The binder covers a largely hydrophobic patch on flavodoxin, where a loop bearing a tryptophan runs into a helix rich in aromatic and leucine side chains. Two binder helices lie across this surface, with charged target residues around its rim.

Target sequence: MNAIIVHSLSKHKRSLTIAKAFEGDVFEIKPAKTPPKWYPFQLLLYGFLTVSNKEVAYQPLDIDFKKYDHIILISPVWAGRVNAFMRTFLKEHVFHDKNVTIIGSCDGGYKHYFESFKGLIDGCNTIVDKQIYVKGVKQ

Starting binder, a 93-residue minibinder: MEKLKEAREARKKIMAEFEQMLKEFKKVDEEFNKIDDFLEELKKIYNNEEKAKLAEKIQKRMDKADEIILELIDIFYRVHDWLEEIIERLERQ

All structures and outcomes here are computed, and none has been confirmed by experiment. Each mutant is built on the baseline, the best design up to that point, and is compared with it. Changes always refer to the binder, whose first helix carries the positions discussed up to 38 and whose second carries those from 52 onward.

## Mutant 1

What happens with F25→L and E88→D? F25 rests against target F41 and L44, while E88 has no lasting contact. The pair is predicted to be damaging, and no reliable binding arrangement emerges. Leucine may cover this hydrophobic spot less fully than a ring, though the two changes cannot be separated.

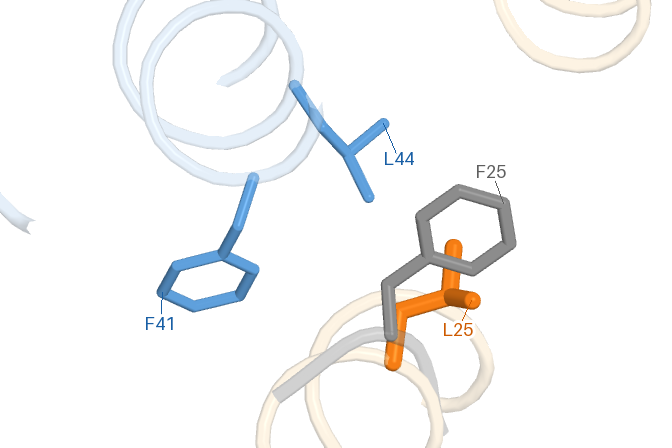
F25→L beside target F41 and L44, with the old side chain gray, the new one orange and target residues blue. The close-ups each come from a single predicted structure, whose polar contacts are dashed; a bond that most other predictions lack is treated as absent in the text.

## Mutant 2

How do M15→T and K26→V fare? M15 touches target F48 and S52, and K26 lies along target F41. This mutant underperforms in silico, with its placement left uncertain. Both replacements are short and branched near the backbone, so they may lack reach and suit a helix poorly.

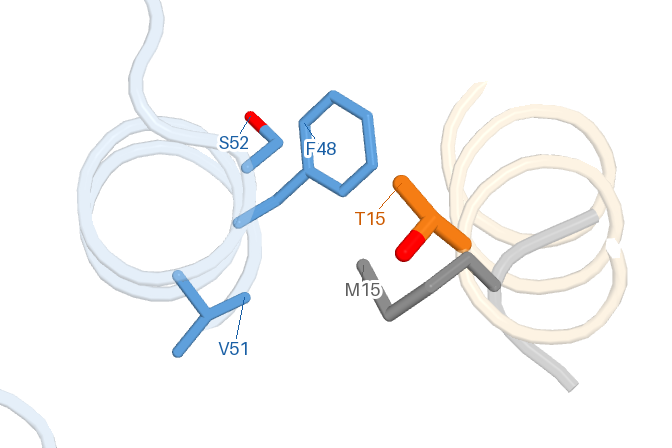
M15→T with target F48, V51 and S52.

## Mutant 3

What follows from L22→H and E85→R? L22 nestles among target F41, L44, L45 and F48, and E85 grazes target K111. The changes are predicted to diminish binding and yield no dependable complex. A polar ring in an oily pocket and a positive charge near a lysine are both plausible causes.

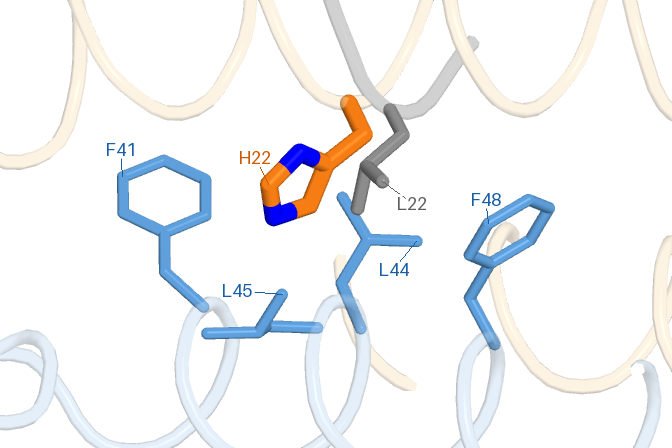
L22→H amid target F41, L44, L45 and F48.

## Mutant 4

What do D29→N and F32→Y do? Both original residues touch target W38, and D29 also meets target F41. The mutant outperforms in silico and becomes the baseline. The new residues keep those partners, and binder F25 now reaches W38 too. Removing a charge beside aromatic rings may help, although the tyrosine could also contribute.

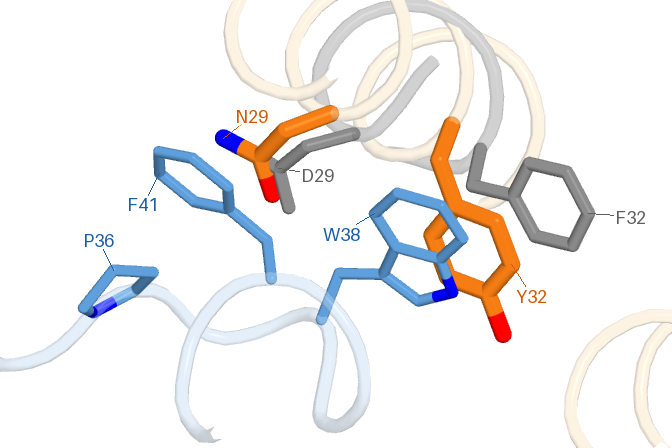
D29→N and F32→Y near target P36, W38 and F41.

## Mutant 5

How does the design respond to M21→W and F25→Y? M21 touches target L44, and F25 spans target W38, F41 and L44. The combination is predicted to be damaging. Both replacements keep their partners, and binder D66 adds packing against W38, so the contacts do not explain the decline.

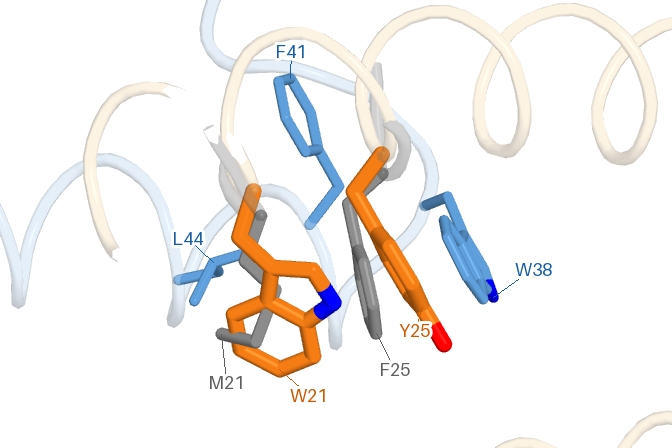
F25→Y and M21→W with target W38, F41 and L44.

## Mutant 6

What about L22→K with E85→D? L22 occupies its hydrophobic pocket, and E85 now forms a salt bridge with target K111. The mutant underperforms in silico. D85 keeps the bridge and adds a hydrogen bond to target H112, but K22 retains only target F48. The lost packing is the likelier cause, since a charged side chain suits such a pocket poorly.

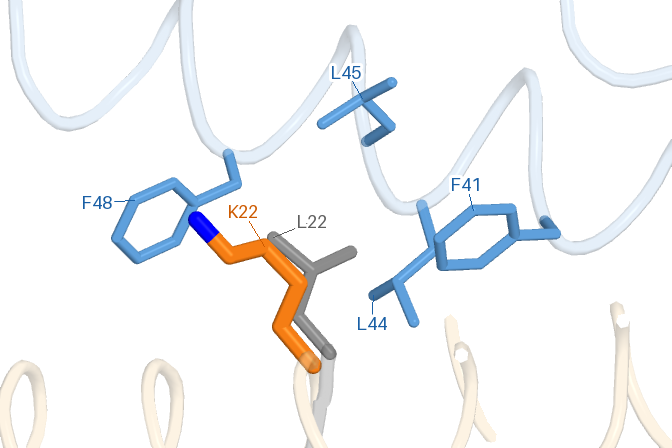
L22→K with target F41, L44, L45 and F48.

## Mutant 7

Do Y32→V and L70→I make a difference? Y32 leans on target W38, and L70 on target Y39, P40 and L43. The pair is predicted to be tolerated, and the baseline stays. Both replacements hold the same partners, suggesting some freedom of shape. Binder D66 gains packing on W38, while binder D36 loses a salt bridge to target K37.

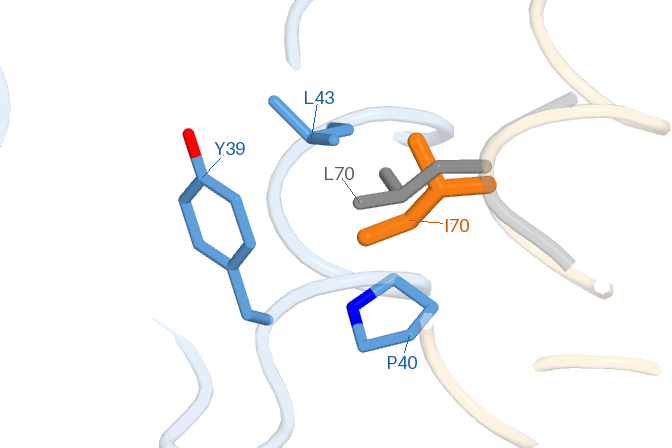
L70→I beside target Y39, P40 and L43.

## Mutant 8

Where do F18→T and N29→L lead? F18 contacts target L44 and F48, while N29 sits against target W38 and F41. They are predicted to diminish binding sharply, and the binder finds no convincing placement. Threonine may leave hydrophobic surface uncovered, and leucine lacks the polar amide that may suit the target loop.

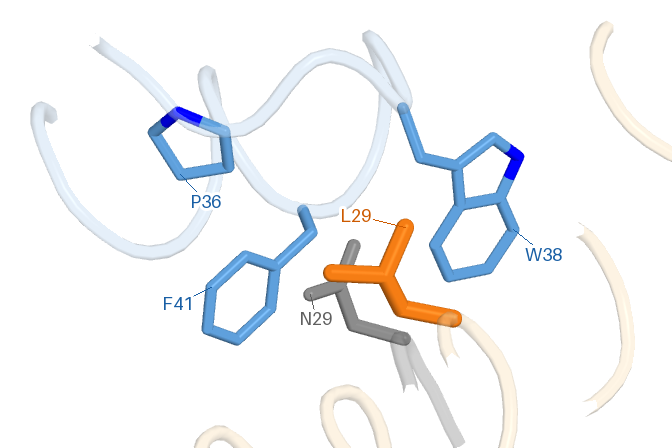
N29→L near target P36, W38 and F41.

## Mutant 9

What comes of N29→R and Y77→R? N29 adjoins target W38 and F41. Y77 hydrogen-bonds to the backbone of target L44 and F48 and lies against G47 and V51. This mutant is predicted to be severely damaging, with no trustworthy complex to inspect. Long, charged side chains probably fit poorly at one or both of these largely nonpolar sites.

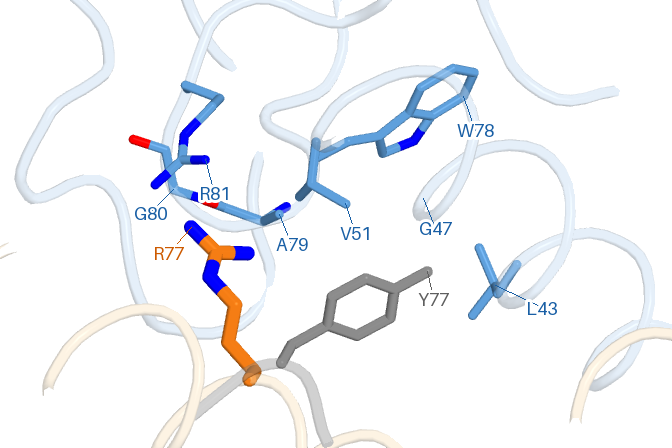
Y77→R, laid onto the earlier design's pose, with target residues including L43, G47, V51 and A79.

## Mutant 10

How do D66→Y and Y77→L compare with the baseline? D66 hydrogen-bonds to target W38 and touches P40, while Y77 bonds to the target helix backbone. The mutant underperforms in silico. Y66 packs against W38 and P40, and L77 against target V51 and A79, but the hydrogen bonds from both positions vanish. Binder F25 and L70 also lose contacts, suggesting that packing alone does not replace these polar anchors.

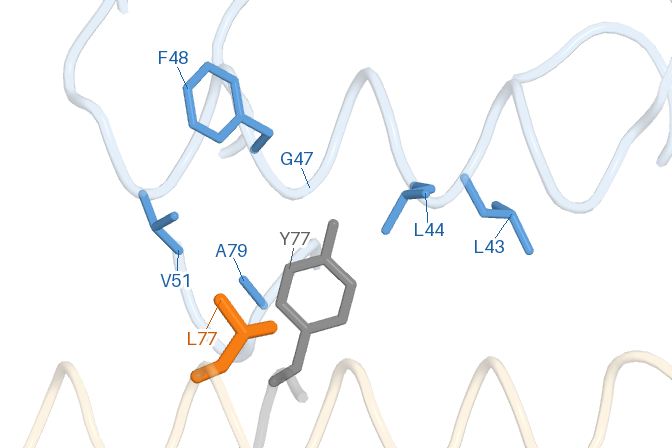
Y77→L with target residues including L44, G47, F48, V51 and A79.

## Mutant 11

What is the effect of F38→A and D66→S? Binder F38 makes no persistent target contact, and D66 engages target W38 and P40. The pair is predicted to be advantageous and is carried forward. S66 preserves the hydrogen bond and the packing, while A38 stays off the interface. A small, neutral hydroxyl may suit this spot, but an indirect effect of the alanine is also possible.

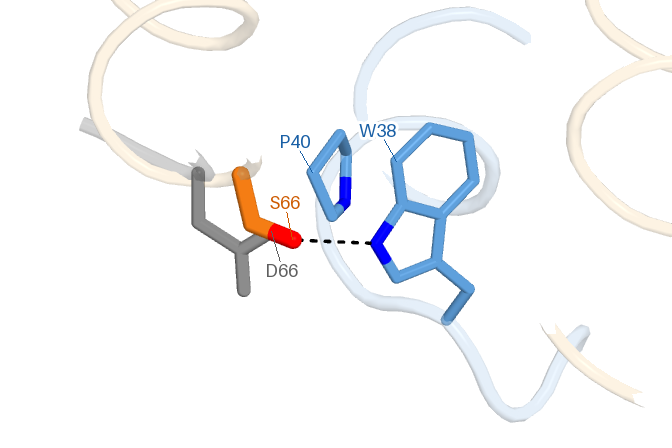
D66→S beside target W38 and P40.

## Mutant 12

What if M21→Y joins N29→M? M21 rests on target L44, and N29 on target W38 and F41. Together they are predicted to diminish binding. M29 keeps its partners and adds target P36, but Y21 only brushes L44. Both mutants with a ring at position 21 have fallen behind, so it may fit awkwardly, although losing the amide at 29 could matter as much.

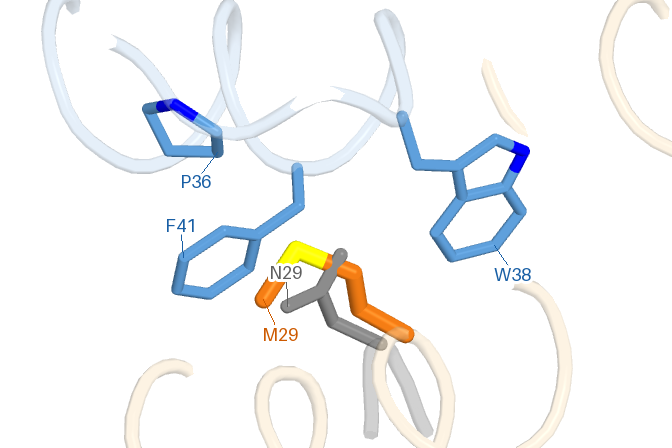
N29→M with target P36, W38 and F41.

## Mutant 13

How do F18→M and V28→G turn out? F18 meets target L44 and F48, and V28 meets target W38. The changes are predicted to boost binding, giving a new baseline. M18 keeps only F48, and G28 hardly touches W38. However, binder F25 gains target P40, Y32 gains target K37, and N29 hydrogen-bonds to the W38 backbone. Less bulk may let the first helix settle closer to the loop.

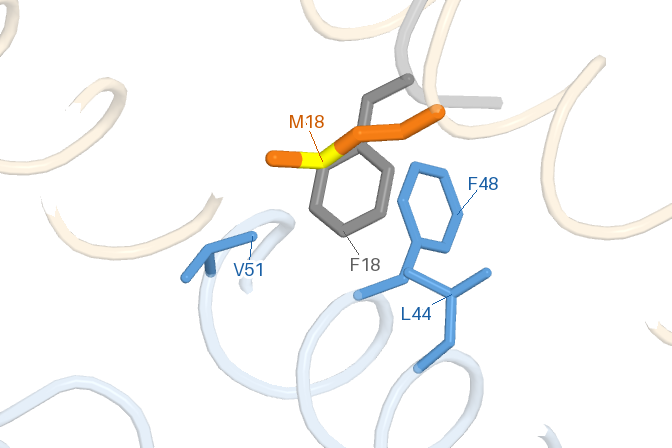
F18→M near target L44, F48 and V51.

## Mutant 14

What results from M15→L, D37→Y and S66→E? M15 touches target F48, V51 and S52, binder D37 skims target K37, and S66 engages target W38 and P40. The trio is predicted to be tolerated and is not adopted. L15 keeps only F48, Y37 has no stable contact, and E66 keeps P40 without the hydrogen bond. That bond may therefore be dispensable, though the contacts do not explain why these losses cost so little.

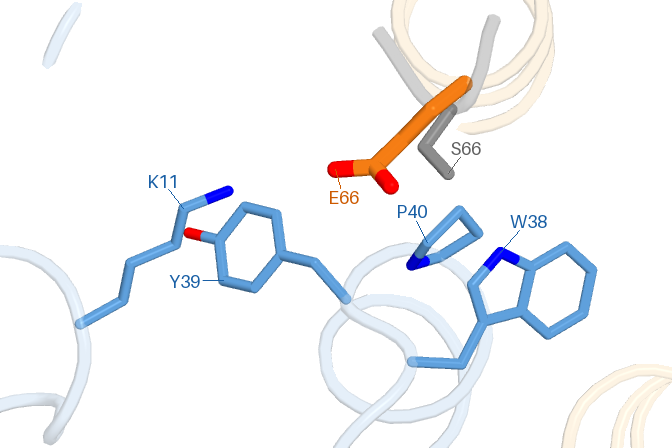
S66→E with target K11, W38, Y39 and P40.

## Mutant 15

How do L22→M and I69→M perform? L22 sits among target F41, L44, L45 and F48, and I69 contacts target W38 and P40. The mutant underperforms in silico. M22 loses F41, and M69 loses W38. Hydrophobicity alone seems insufficient, and the branched originals probably fit these rings better.

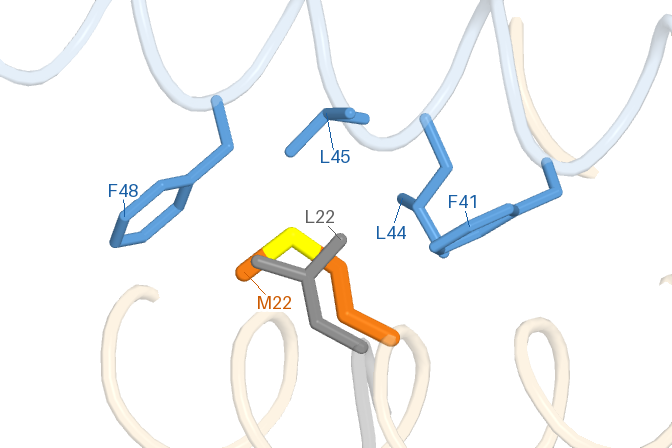
L22→M amid target F41, L44, L45 and F48.

## Mutant 16

Do E19→R, K26→R and Y32→A shift the balance? E19 touches target F48, K26 target F41, and Y32 target K37 and W38. Predicted binding is essentially unchanged, so the baseline stands. Each arginine keeps its aromatic partner, presumably through its long stem, and A32 still meets W38. A ring at position 32 appears optional.

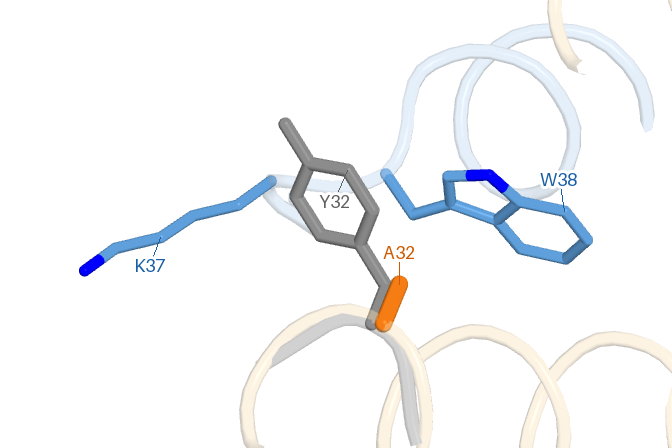
Y32→A beside target K37 and W38.

## Mutant 17

What happens with F25→W, D36→E and S66→K? F25 contacts target W38, P40, F41 and L44, D36 forms a salt bridge with target K37, and S66 hydrogen-bonds to W38. The mutant underperforms in silico by a wide margin. W25 loses W38 and P40, while E36 and binder Y32 both lose K37. K66 gives up the hydrogen bond and brings positive charge close to target K11. Poor fit and repulsion may together loosen the hold on the loop.

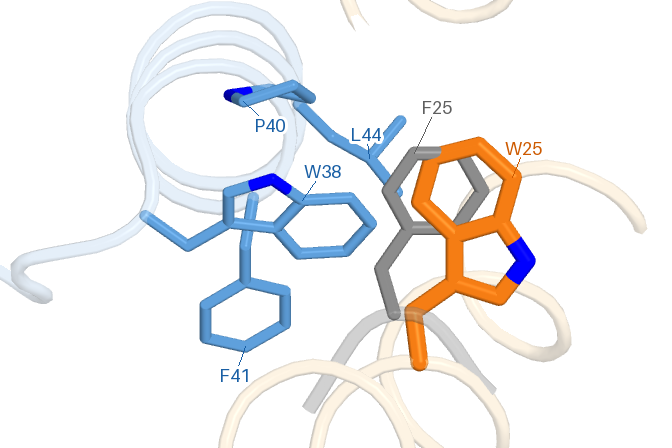
F25→W with target W38, P40, F41 and L44.

## Mutant 18

What do E19→R, I73→V and H80→F bring? E19 lies on target F48, I73 on target P40, L43 and L44, and H80 on target V51. The set is predicted to be advantageous and becomes the baseline. R19 and F80 keep their partners, while V73 gives up P40. Phenylalanine may be a better nonpolar match for V51. E19→R also appeared in a neutral mutant, which hints at the other two changes without isolating either.

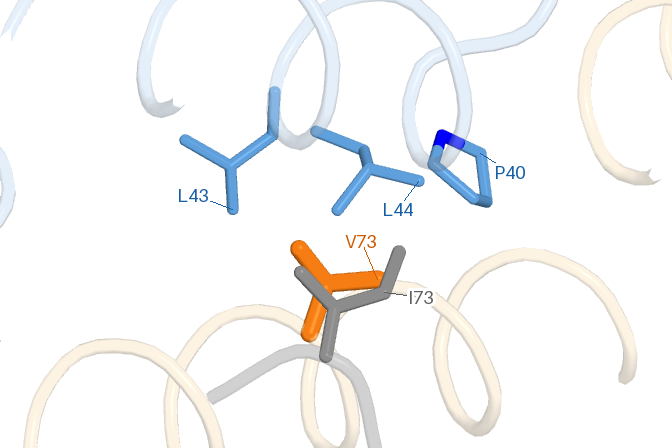
I73→V near target P40, L43 and L44.

## Mutant 19

How do A10→E, A52→S and D74→R fare? Neither binder alanine has a lasting target contact, and D74 just grazes target L43. The changes are predicted to be tolerated and are not kept. E10 and S52 stay off the interface, while R74 forms a salt bridge with target D107. Binder E84 loses its bridge to target R81, and E85 its packing on target H112, so gains and losses at the rim may cancel.

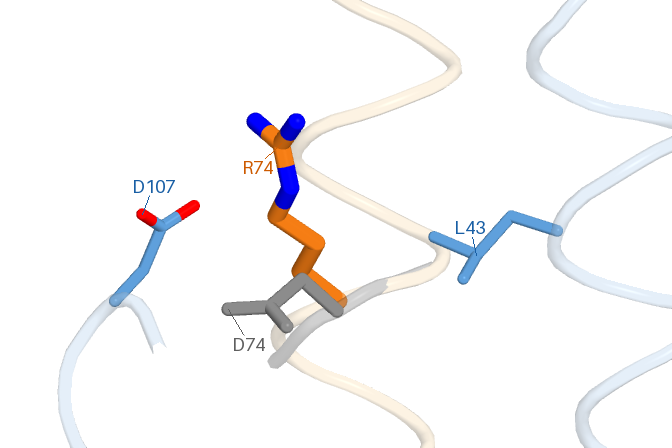
D74→R with target L43 and D107.

## The resulting design

The best design overall is mutant 18, which far outperforms the start in silico and has a confidently modelled interface. It carries F18→M, E19→R, V28→G, D29→N, F32→Y, F38→A, D66→S, I73→V and H80→F.

Final binder: MEKLKEAREARKKIMAEMRQMLKEFKKGNEEYNKIDDALEELKKIYNNEEKAKLAEKIQKRMDKASEIILELVDIFYRVFDWLEEIIERLERQ

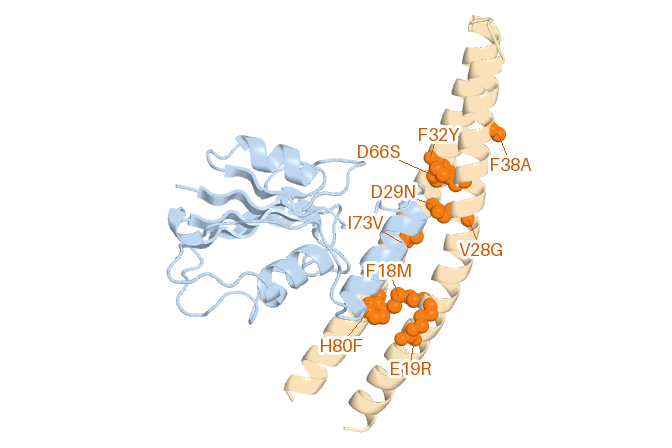
The whole final complex, with the target pale blue, the binder pale orange and side chains that differ from the start as orange spheres.

## What this target wants

The predictions favor a closely fitted hydrophobic core, though the changes came in groups and individual preferences remain inferences. Binder L22 fills the pocket formed by target F41, L44, L45 and F48, and F25 links that helix to target W38. Binder Y77 combines ring packing with hydrogen bonds to the target backbone. Every mutant that replaces one of these three falls behind.

Around the target's W38 loop, the predictions favor compact residues, with asparagine at binder position 29, serine at 66 and glycine at 28. Position 32 accepts several sizes, and glutamate is tolerated at 66. Binder M15, M18, M21, I69, L70, V73 and F80 complete the nonpolar face, while salt bridges to target K11, R81 and K111 line the rim.

The modelled results argue against polar or charged residues at binder position 22, bulky rings at 21, leucine, methionine or arginine at 29, and lysine at 66 near target K11. They favor side chains that match the shape of this surface over those that simply add bulk or contacts.